The target is the FAD assembly factor SdhE from Spongiibacteraceae.

Target sequence: MYTENEIKRIYWGCRRGMLELDLVMVPFFEQRFRQLAERDQQRFVRLLECEDTQLFQWFLGKEQPEDADLAAIVEAINAFSKGTAP

Starting nanobody, numbered sequentially along the chain: QVQLVESGGGLVQAGGSLRLSCAASGRTSSLRAIAWFRQAPGKEREFVAAVVFSRYTAYADSVKGRFTISRDNAKNTVFLQMNSLKPEDTAVYYCAASSSIMGILSAEGIDYWGQGTQVTVSS

In silico complex, binder last:
Amino acid sequence: MYTENEIKRIYWGCRRGMLELDLVMVPFFEQRFRQLAERDQQRFVRLLECEDTQLFQWFLGKEQPEDADLAAIVEAINAFSKGTAP
Amino acid sequence: QVQLVESGGGLVQAGGSLRLSCAASGRTSSLRAIAWFRQAPGKEREFVAAVVFSRYTAYADSVKGRFTISRDNAKNTVFLQMNSLKPEDTAVYYCAASSSIMGILSAEGIDYWGQGTQVTVSS
């Protein structure tokens, strides 16, 4: 369980300075992070350690993480960020 | 099919303001992002501003602090308020929409384009 100070630090980690990443990660963090199971929260925090170029390729869907934990959280983020046809 | 119709372009003196509107109609429920791009003569179409989930915004560095993007959720209408206009803002402004957030900053990620509206800023 994360303290409010830790939540602020995680939020700051979502702010990558690359606009497309910010537009995906900030909304996901604000709208979903607190509702995630603790394991998925830990996966998200670990994802923040990855490089921007890698995150970009994963969020575009052009590559998949080899690590199963990273793959799970990337899949959740991608489902959040894409619209579905009615 | 989604249709985007821009309005509000025109001629304005430097330092002036314009407000562009983009009305979206058709099958809009799957859209995740609406953006403005612009194309000046002899240049490539470039990103200006975007709104995602009706709330999260991003701006090109060249317009940050002068332009504001906003959305009227009830009408599927997006606005671009352009203040402190400069001659280099002269361009055709295009409304753009995508069902995916990733790629909204580049023309390749855009699913739908409007016809464009001319903005001319005189010195």

Every structure and outcome here reflects a computed view of the interface, not a lab measurement.

## A58P, Y59F and L105Y

Problem: In the binder, A58 rests on target L19 and L23, Y59 grazes target L19, and L105 lies against target L19 and E20. Do A58P, Y59F and L105Y leave affinity intact?

Solution: No, predicted affinity drops sharply, and no reliable binding pose emerges. Proline may distort the CDR2 backbone, or tyrosine may crowd the target, but the effects cannot be separated.

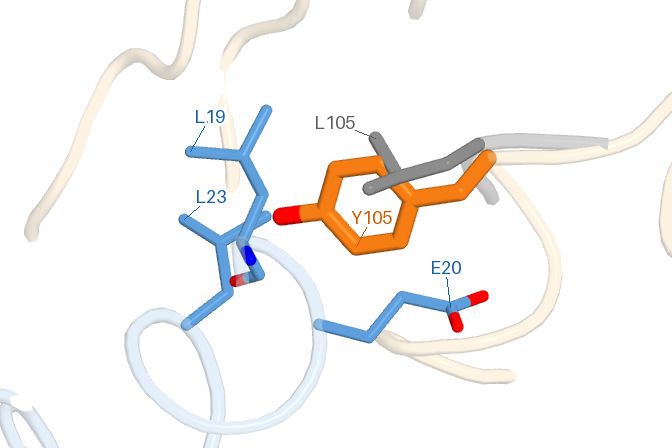
L105Y laid onto the earlier pose near target L19, E20 and L23, with the old side chain gray, the new one orange and target residues blue. The close-ups each come from a single predicted structure, whose polar contacts are dashed; only those that persist from model to model count as bonds in the text.

## Y56F

Problem: Binder Y56, in CDR2, lies against V26, P27 and E30 on a target helix and hydrogen-bonds to E30. Would Y56F be preferred over the working design?

Solution: No, the working design is predicted to bind far better. The variant cannot be placed confidently. Only a hydroxyl is removed, which suggests its hydrogen bond matters.

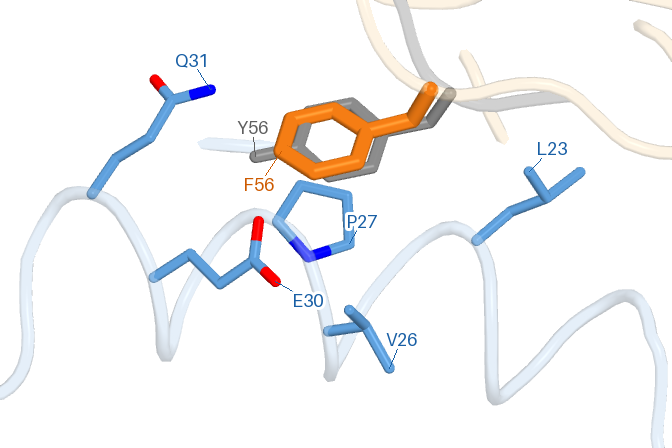
Y56F beside target V26, P27 and E30.

## R55M, S99I and I101E

Problem: Binder R55 forms a salt bridge with target E30, S99 shares a backbone hydrogen bond with target G83, and I101 contacts target L23, V24 and S81. With R55M, S99I and I101E, would the complex be more or less stable?

Solution: Much less stable in the prediction, with its geometry unresolved. Losing the salt bridge and pushing a charge against hydrophobic residues are both plausible causes.

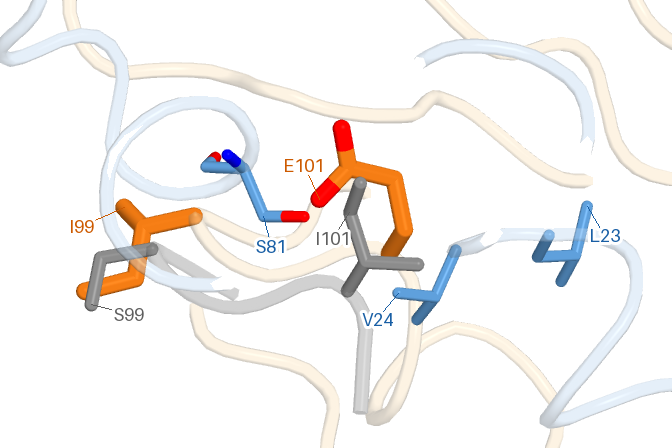
I101E and S99I near target L23, V24 and S81.

## Y56H

Problem: Binder Y56 offers its ring to target V26 and P27 and a hydrogen bond to E30. Does Y56H damage binding?

Solution: It does; predicted binding suffers, and the pose is uncertain. Histidine can form hydrogen bonds, but may be too short to replace tyrosine's.

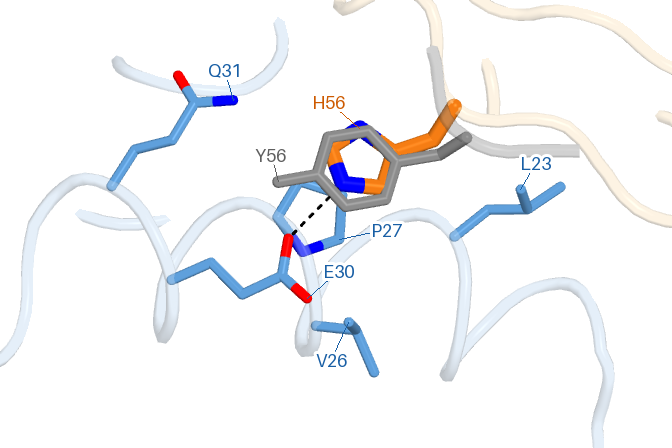
Y56H beside target V26, P27 and E30.

## S100N

Problem: Binder S100, in CDR3, only brushes target S81 and K82. Would the S100N variant lose grip?

Solution: No, its modelled grip tightens. N100 settles against target K82, perhaps because the longer polar side chain reaches further. The working design takes on S100N.

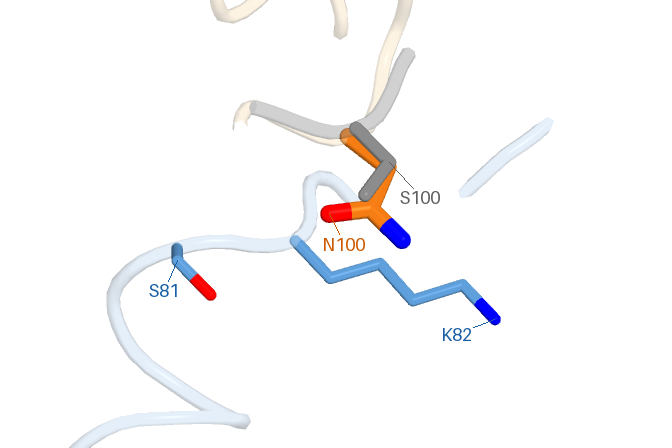
S100N next to target S81 and K82.

## A58G

Problem: The methyl group of binder A58 sits against target L19 and L23. Does binding survive A58G intact?

Solution: Yes, and it is predicted to improve. G58 hardly meets those leucines, but the binder's framework residue F47 now rests on target L19. Removing the methyl may let the surfaces fit together better. A58G is kept.

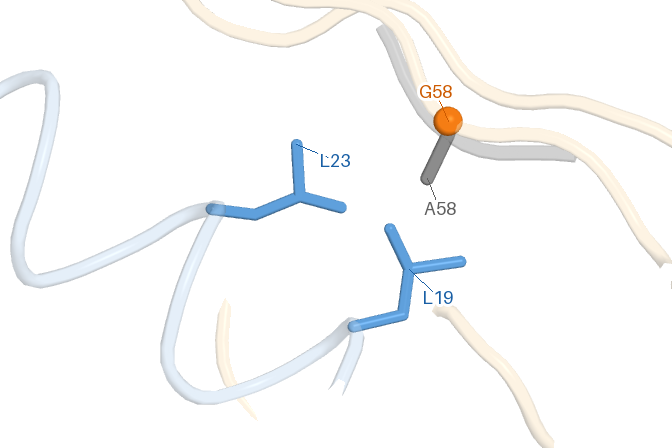
A58G facing target L19 and L23.

## F53L, Y56M and G58S

Problem: In the binder's CDR2, F53 contacts target P27 and F80, Y56 engages target V26, P27 and E30, and G58 skims target L19 and L23. Do F53L, Y56M and G58S leave affinity intact?

Solution: No, computed affinity falls steeply, with no trustworthy pose. Given the earlier changes at Y56, losing the tyrosine is a likely cause, though this variant does not isolate it.

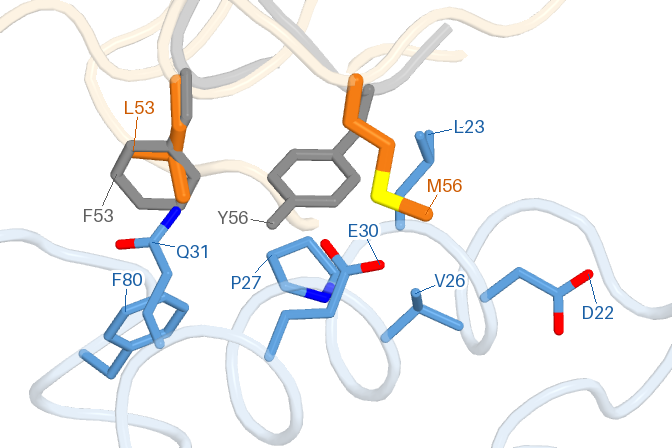
Y56M and F53L near target V26, P27, E30 and F80.

## Y56Q, S99W and L105Y

Problem: Binder Y56 hydrogen-bonds to target E30, S99 pairs with the backbone of target G83, and L105 touches target L19 and E20. Would a variant with Y56Q, S99W and L105Y be preferred?

Solution: No, the working design is expected to bind much better, and the variant's placement is unclear. The lost ring at 56 or the added bulk in CDR3 could be responsible.

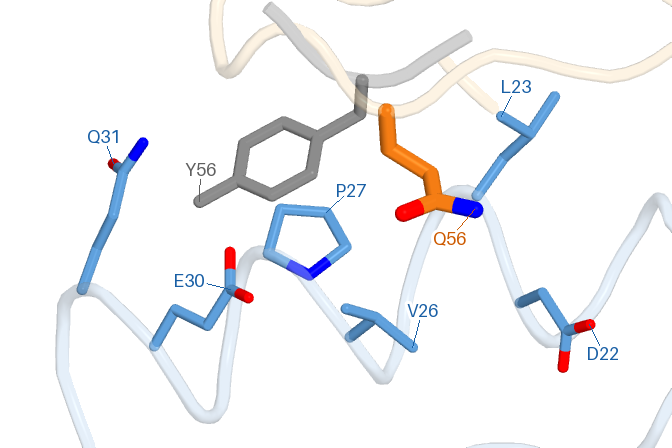
Y56Q beside target V26, P27 and E30.

## Y56R

Problem: Binder Y56 covers target V26 and P27 while bonding to the acidic E30. With Y56R, would the complex be more or less stable?

Solution: Far less stable, as modelled, and without a dependable pose. Arginine could in principle pair with glutamate, but charge apparently cannot substitute for the fit of tyrosine's ring and hydroxyl.

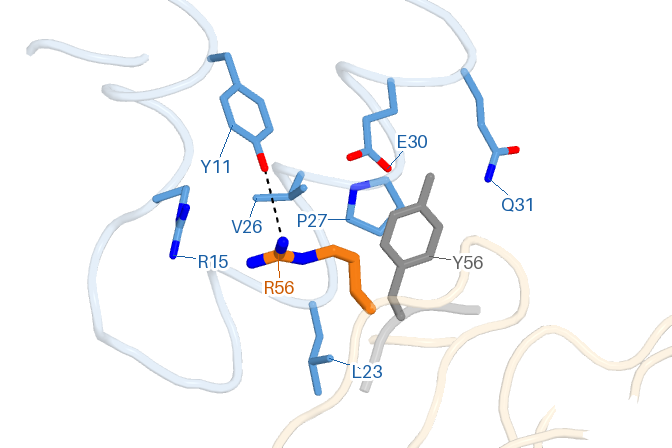
Y56R with target Y11, R15, V26, P27 and E30.

## R32L, F53L and I101L

Problem: Binder R32, in CDR1, hydrogen-bonds to the backbone of target F80 and K82. Binder F53 contacts target P27 and F80, while I101 meets target L23, V24 and S81. Do R32L, F53L and I101L damage binding?

Solution: They don't; predicted binding improves. L32 rests on target K82, and L53 retains both partners. L101 shifts to target F80 and S81, keeping its backbone hydrogen bond to S81, while binder S99 loses its bond to target G83. Better nonpolar packing may outweigh the lost bonds, though no single change can take the credit. All three are carried forward.

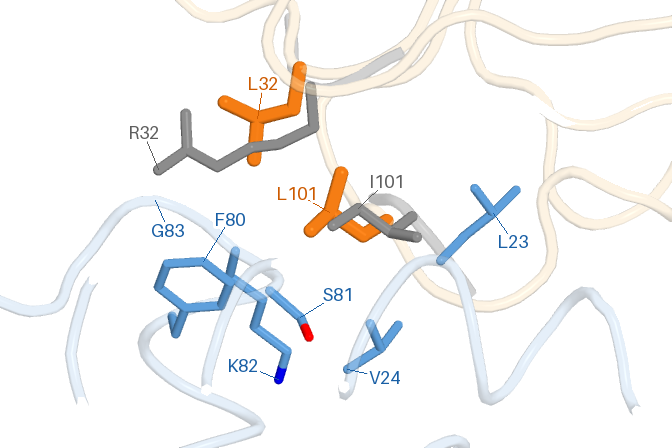
I101L and R32L among target L23, V24 and F80 through G83.

## L32R, N100S and L101I

Problem: Binder L32 leans on target K82, N100 now only grazes target S81 and K82, and L101 contacts target F80 and S81. Would reverting them with L32R, N100S and L101I loosen the grip?

Solution: Yes, the predicted grip loosens greatly. R32 bonds to the backbone of target F80 and I101 regains target L23 and V24, but binder L53 loses target P27. Leucine at 53 may work well only alongside the newer residues.

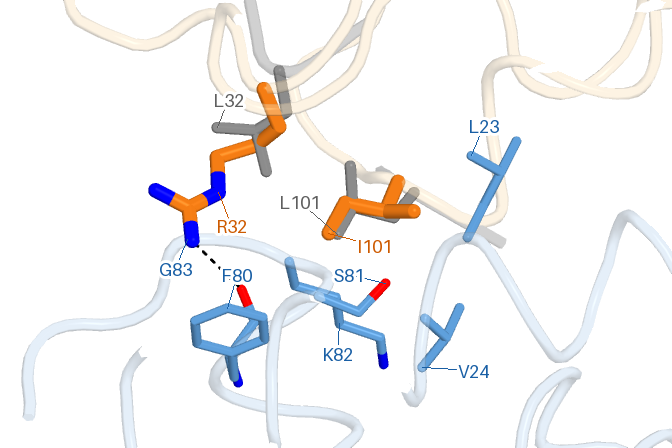
L101I and L32R among target L23, V24 and F80 through G83.

## N100V

Problem: Binder N100 lightly touches target S81 and K82. Does binding survive N100V intact?

Solution: No, it weakens in the prediction. V100 presses against target K82, while binder L32 loses that contact. The branched valine may gain its place at L32's expense.

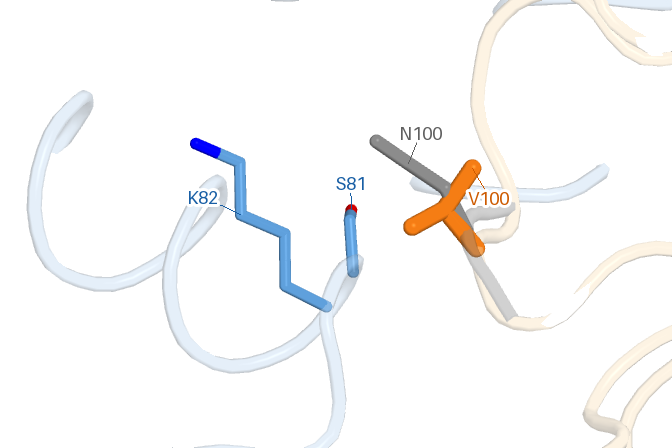
N100V next to target S81 and K82.

## I104D

Problem: Binder I104, in CDR3, makes only glancing contact with target L23. Does I104D leave affinity intact?

Solution: No, predicted affinity plunges, and no convincing pose remains. A charge may be costly beside this hydrophobic patch, or isoleucine may support the loop's shape.

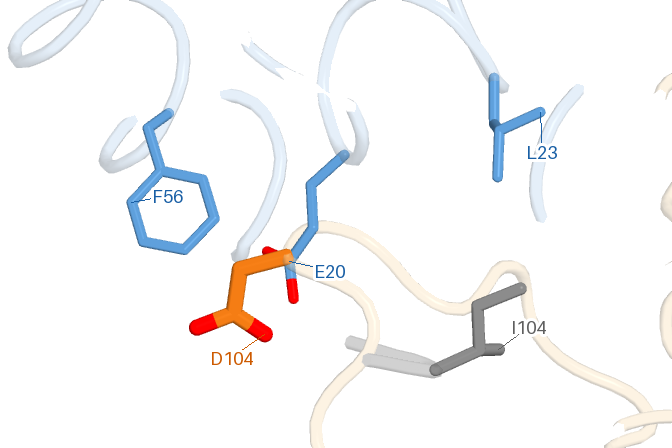
I104D laid onto the earlier pose near target E20, L23 and F56.

## Y59H

Problem: Binder Y59 just reaches target L19. Would Y59H be preferred over the working design?

Solution: No; predicted binding is about the same. H59 is equally peripheral, which probably explains the tolerance. The working design keeps Y59.

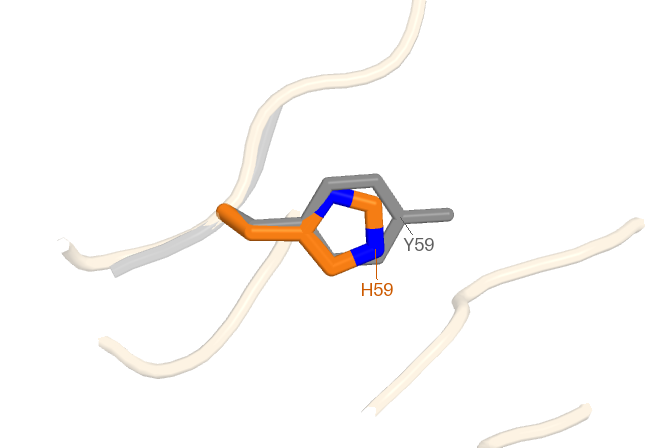
Y59H, with no target residue close enough to draw.

## G58R

Problem: Binder G58 scarcely touches target L19 and L23. With G58R, would the complex be more or less stable?

Solution: Much less stable by prediction, with no clear pose. Since glycine outperforms even alanine here, arginine probably has too little room.

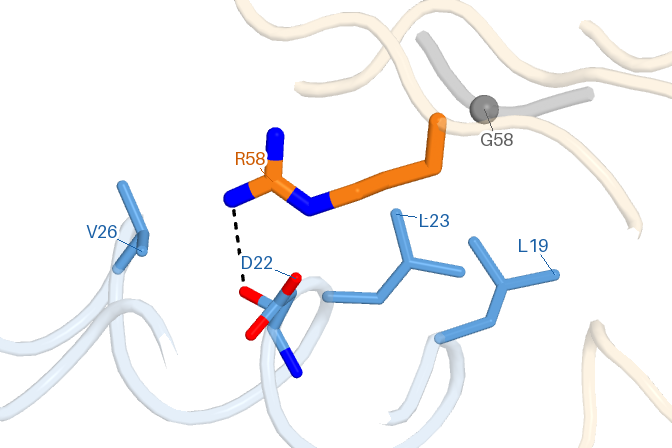
G58R facing target L19, D22, L23 and V26.

## S99N, N100S and L101I

Problem: Binder S99 and N100 skim target S81 and K82, and L101 sits against target F80 and S81. Do S99N, N100S and L101I damage binding?

Solution: They do; modelled binding suffers badly. N99 stays marginal, S100 hydrogen-bonds to the backbone of target S81, and I101 keeps target S81 but loses F80. Both variants containing N100S and L101I fare poorly, which casts suspicion on that pair without separating them.

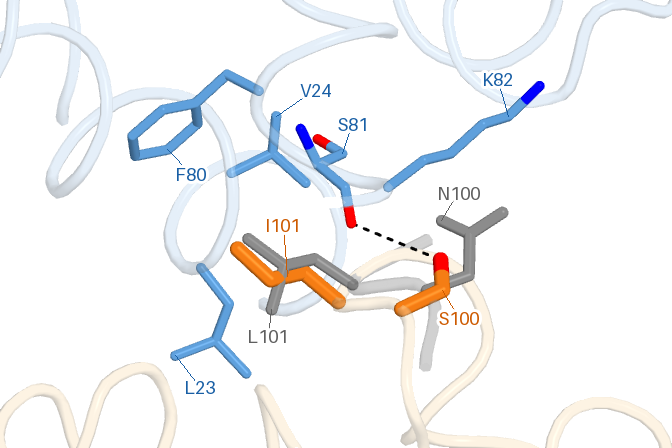
L101I and N100S near target L23, V24, F80, S81 and K82.

## L32F

Problem: Binder L32 rests against target K82. Would the L32F variant lose grip?

Solution: Yes, its computed grip loosens considerably. F32 contacts target G83 instead, and binder L53 slips off target P27. The larger ring may nudge the binder out of position.

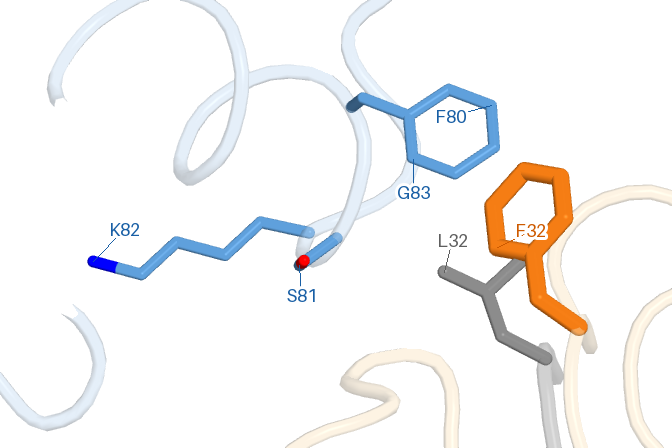
L32F beside target F80 through G83.

## Y56I

Problem: Binder Y56 still spans target V26, P27 and E30. Does binding survive Y56I intact?

Solution: No, it is predicted to weaken severely. I56 retains only target P27, which binder L53 loses, although binder L105 gains target L23. Hydrophobic bulk alone seems unable to replace tyrosine's reach and hydrogen bond.

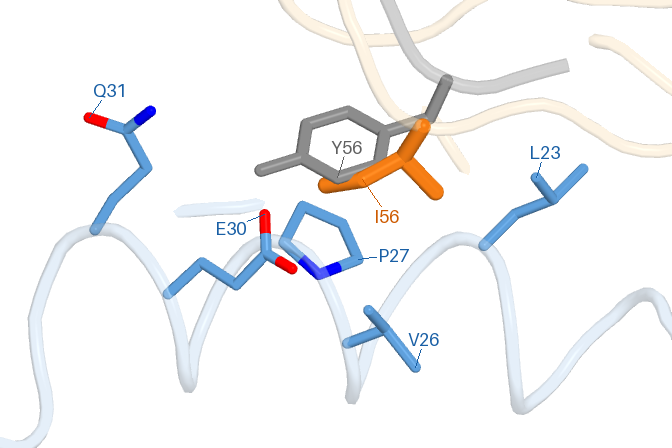
Y56I beside target V26, P27 and E30.

## I104Q

Problem: Binder I104 lies at the fringe of target L23. Does the uncharged polar change I104Q leave affinity intact?

Solution: No, predicted affinity drops heavily, and the pose is unreliable. Target contacts do not explain this. With aspartate and glutamine both disfavored, lost hydrophobic support for CDR3 seems likelier than charge alone.

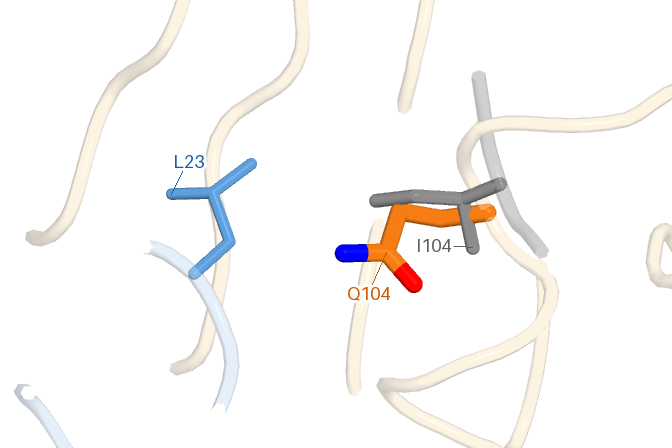
I104Q near target L23.

## What the predictions favor

The best design carries R32L, F53L, A58G, S100N and I101L. It is predicted to bind far better than the start, with a confidently modelled interface.

Final sequence: QVQLVESGGGLVQAGGSLRLSCAASGRTSSLLAIAWFRQAPGKEREFVAAVVLSRYTGYADSVKGRFTISRDNAKNTVFLQMNSLKPEDTAVYYCAASSNLMGILSAEGIDYWGQGTQVTVSS

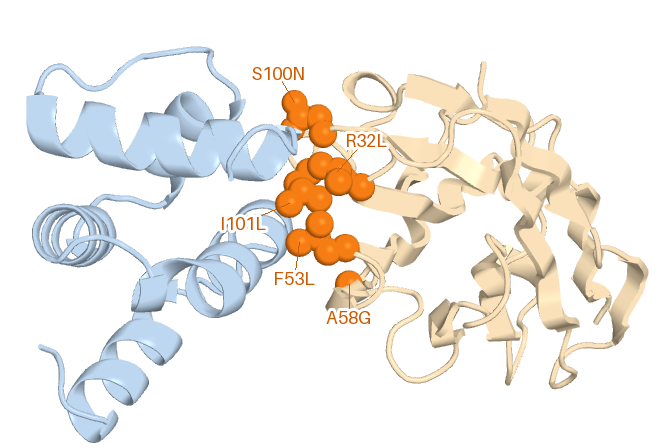
The final complex, with the target pale blue, the binder pale orange and side chains that differ from the start as orange spheres.

In the binder's CDR2, the predictions favor tyrosine at 56, lying on target V26 and P27 and hydrogen-bonding to E30. Every replacement tried does worse, even phenylalanine. Glycine is preferred at 58, apparently letting binder F47 reach target L19, while position 59 tolerates histidine.

Around target F80 through K82, the favored combination is leucine at binder positions 32, 53 and 101, with asparagine at 100. The interface also rests on binder V52 against target L23, R55 paired with target E30, M102 against target V24, F56, F59 and L60, and L105 against target L19 and E20. None of those four is changed alone, so their preferences remain open.

The predictions argue against replacing binder Y56, adding bulk at 58, placing phenylalanine at 32 or valine at 100, and making 104 polar, however little that isoleucine seems to touch the target.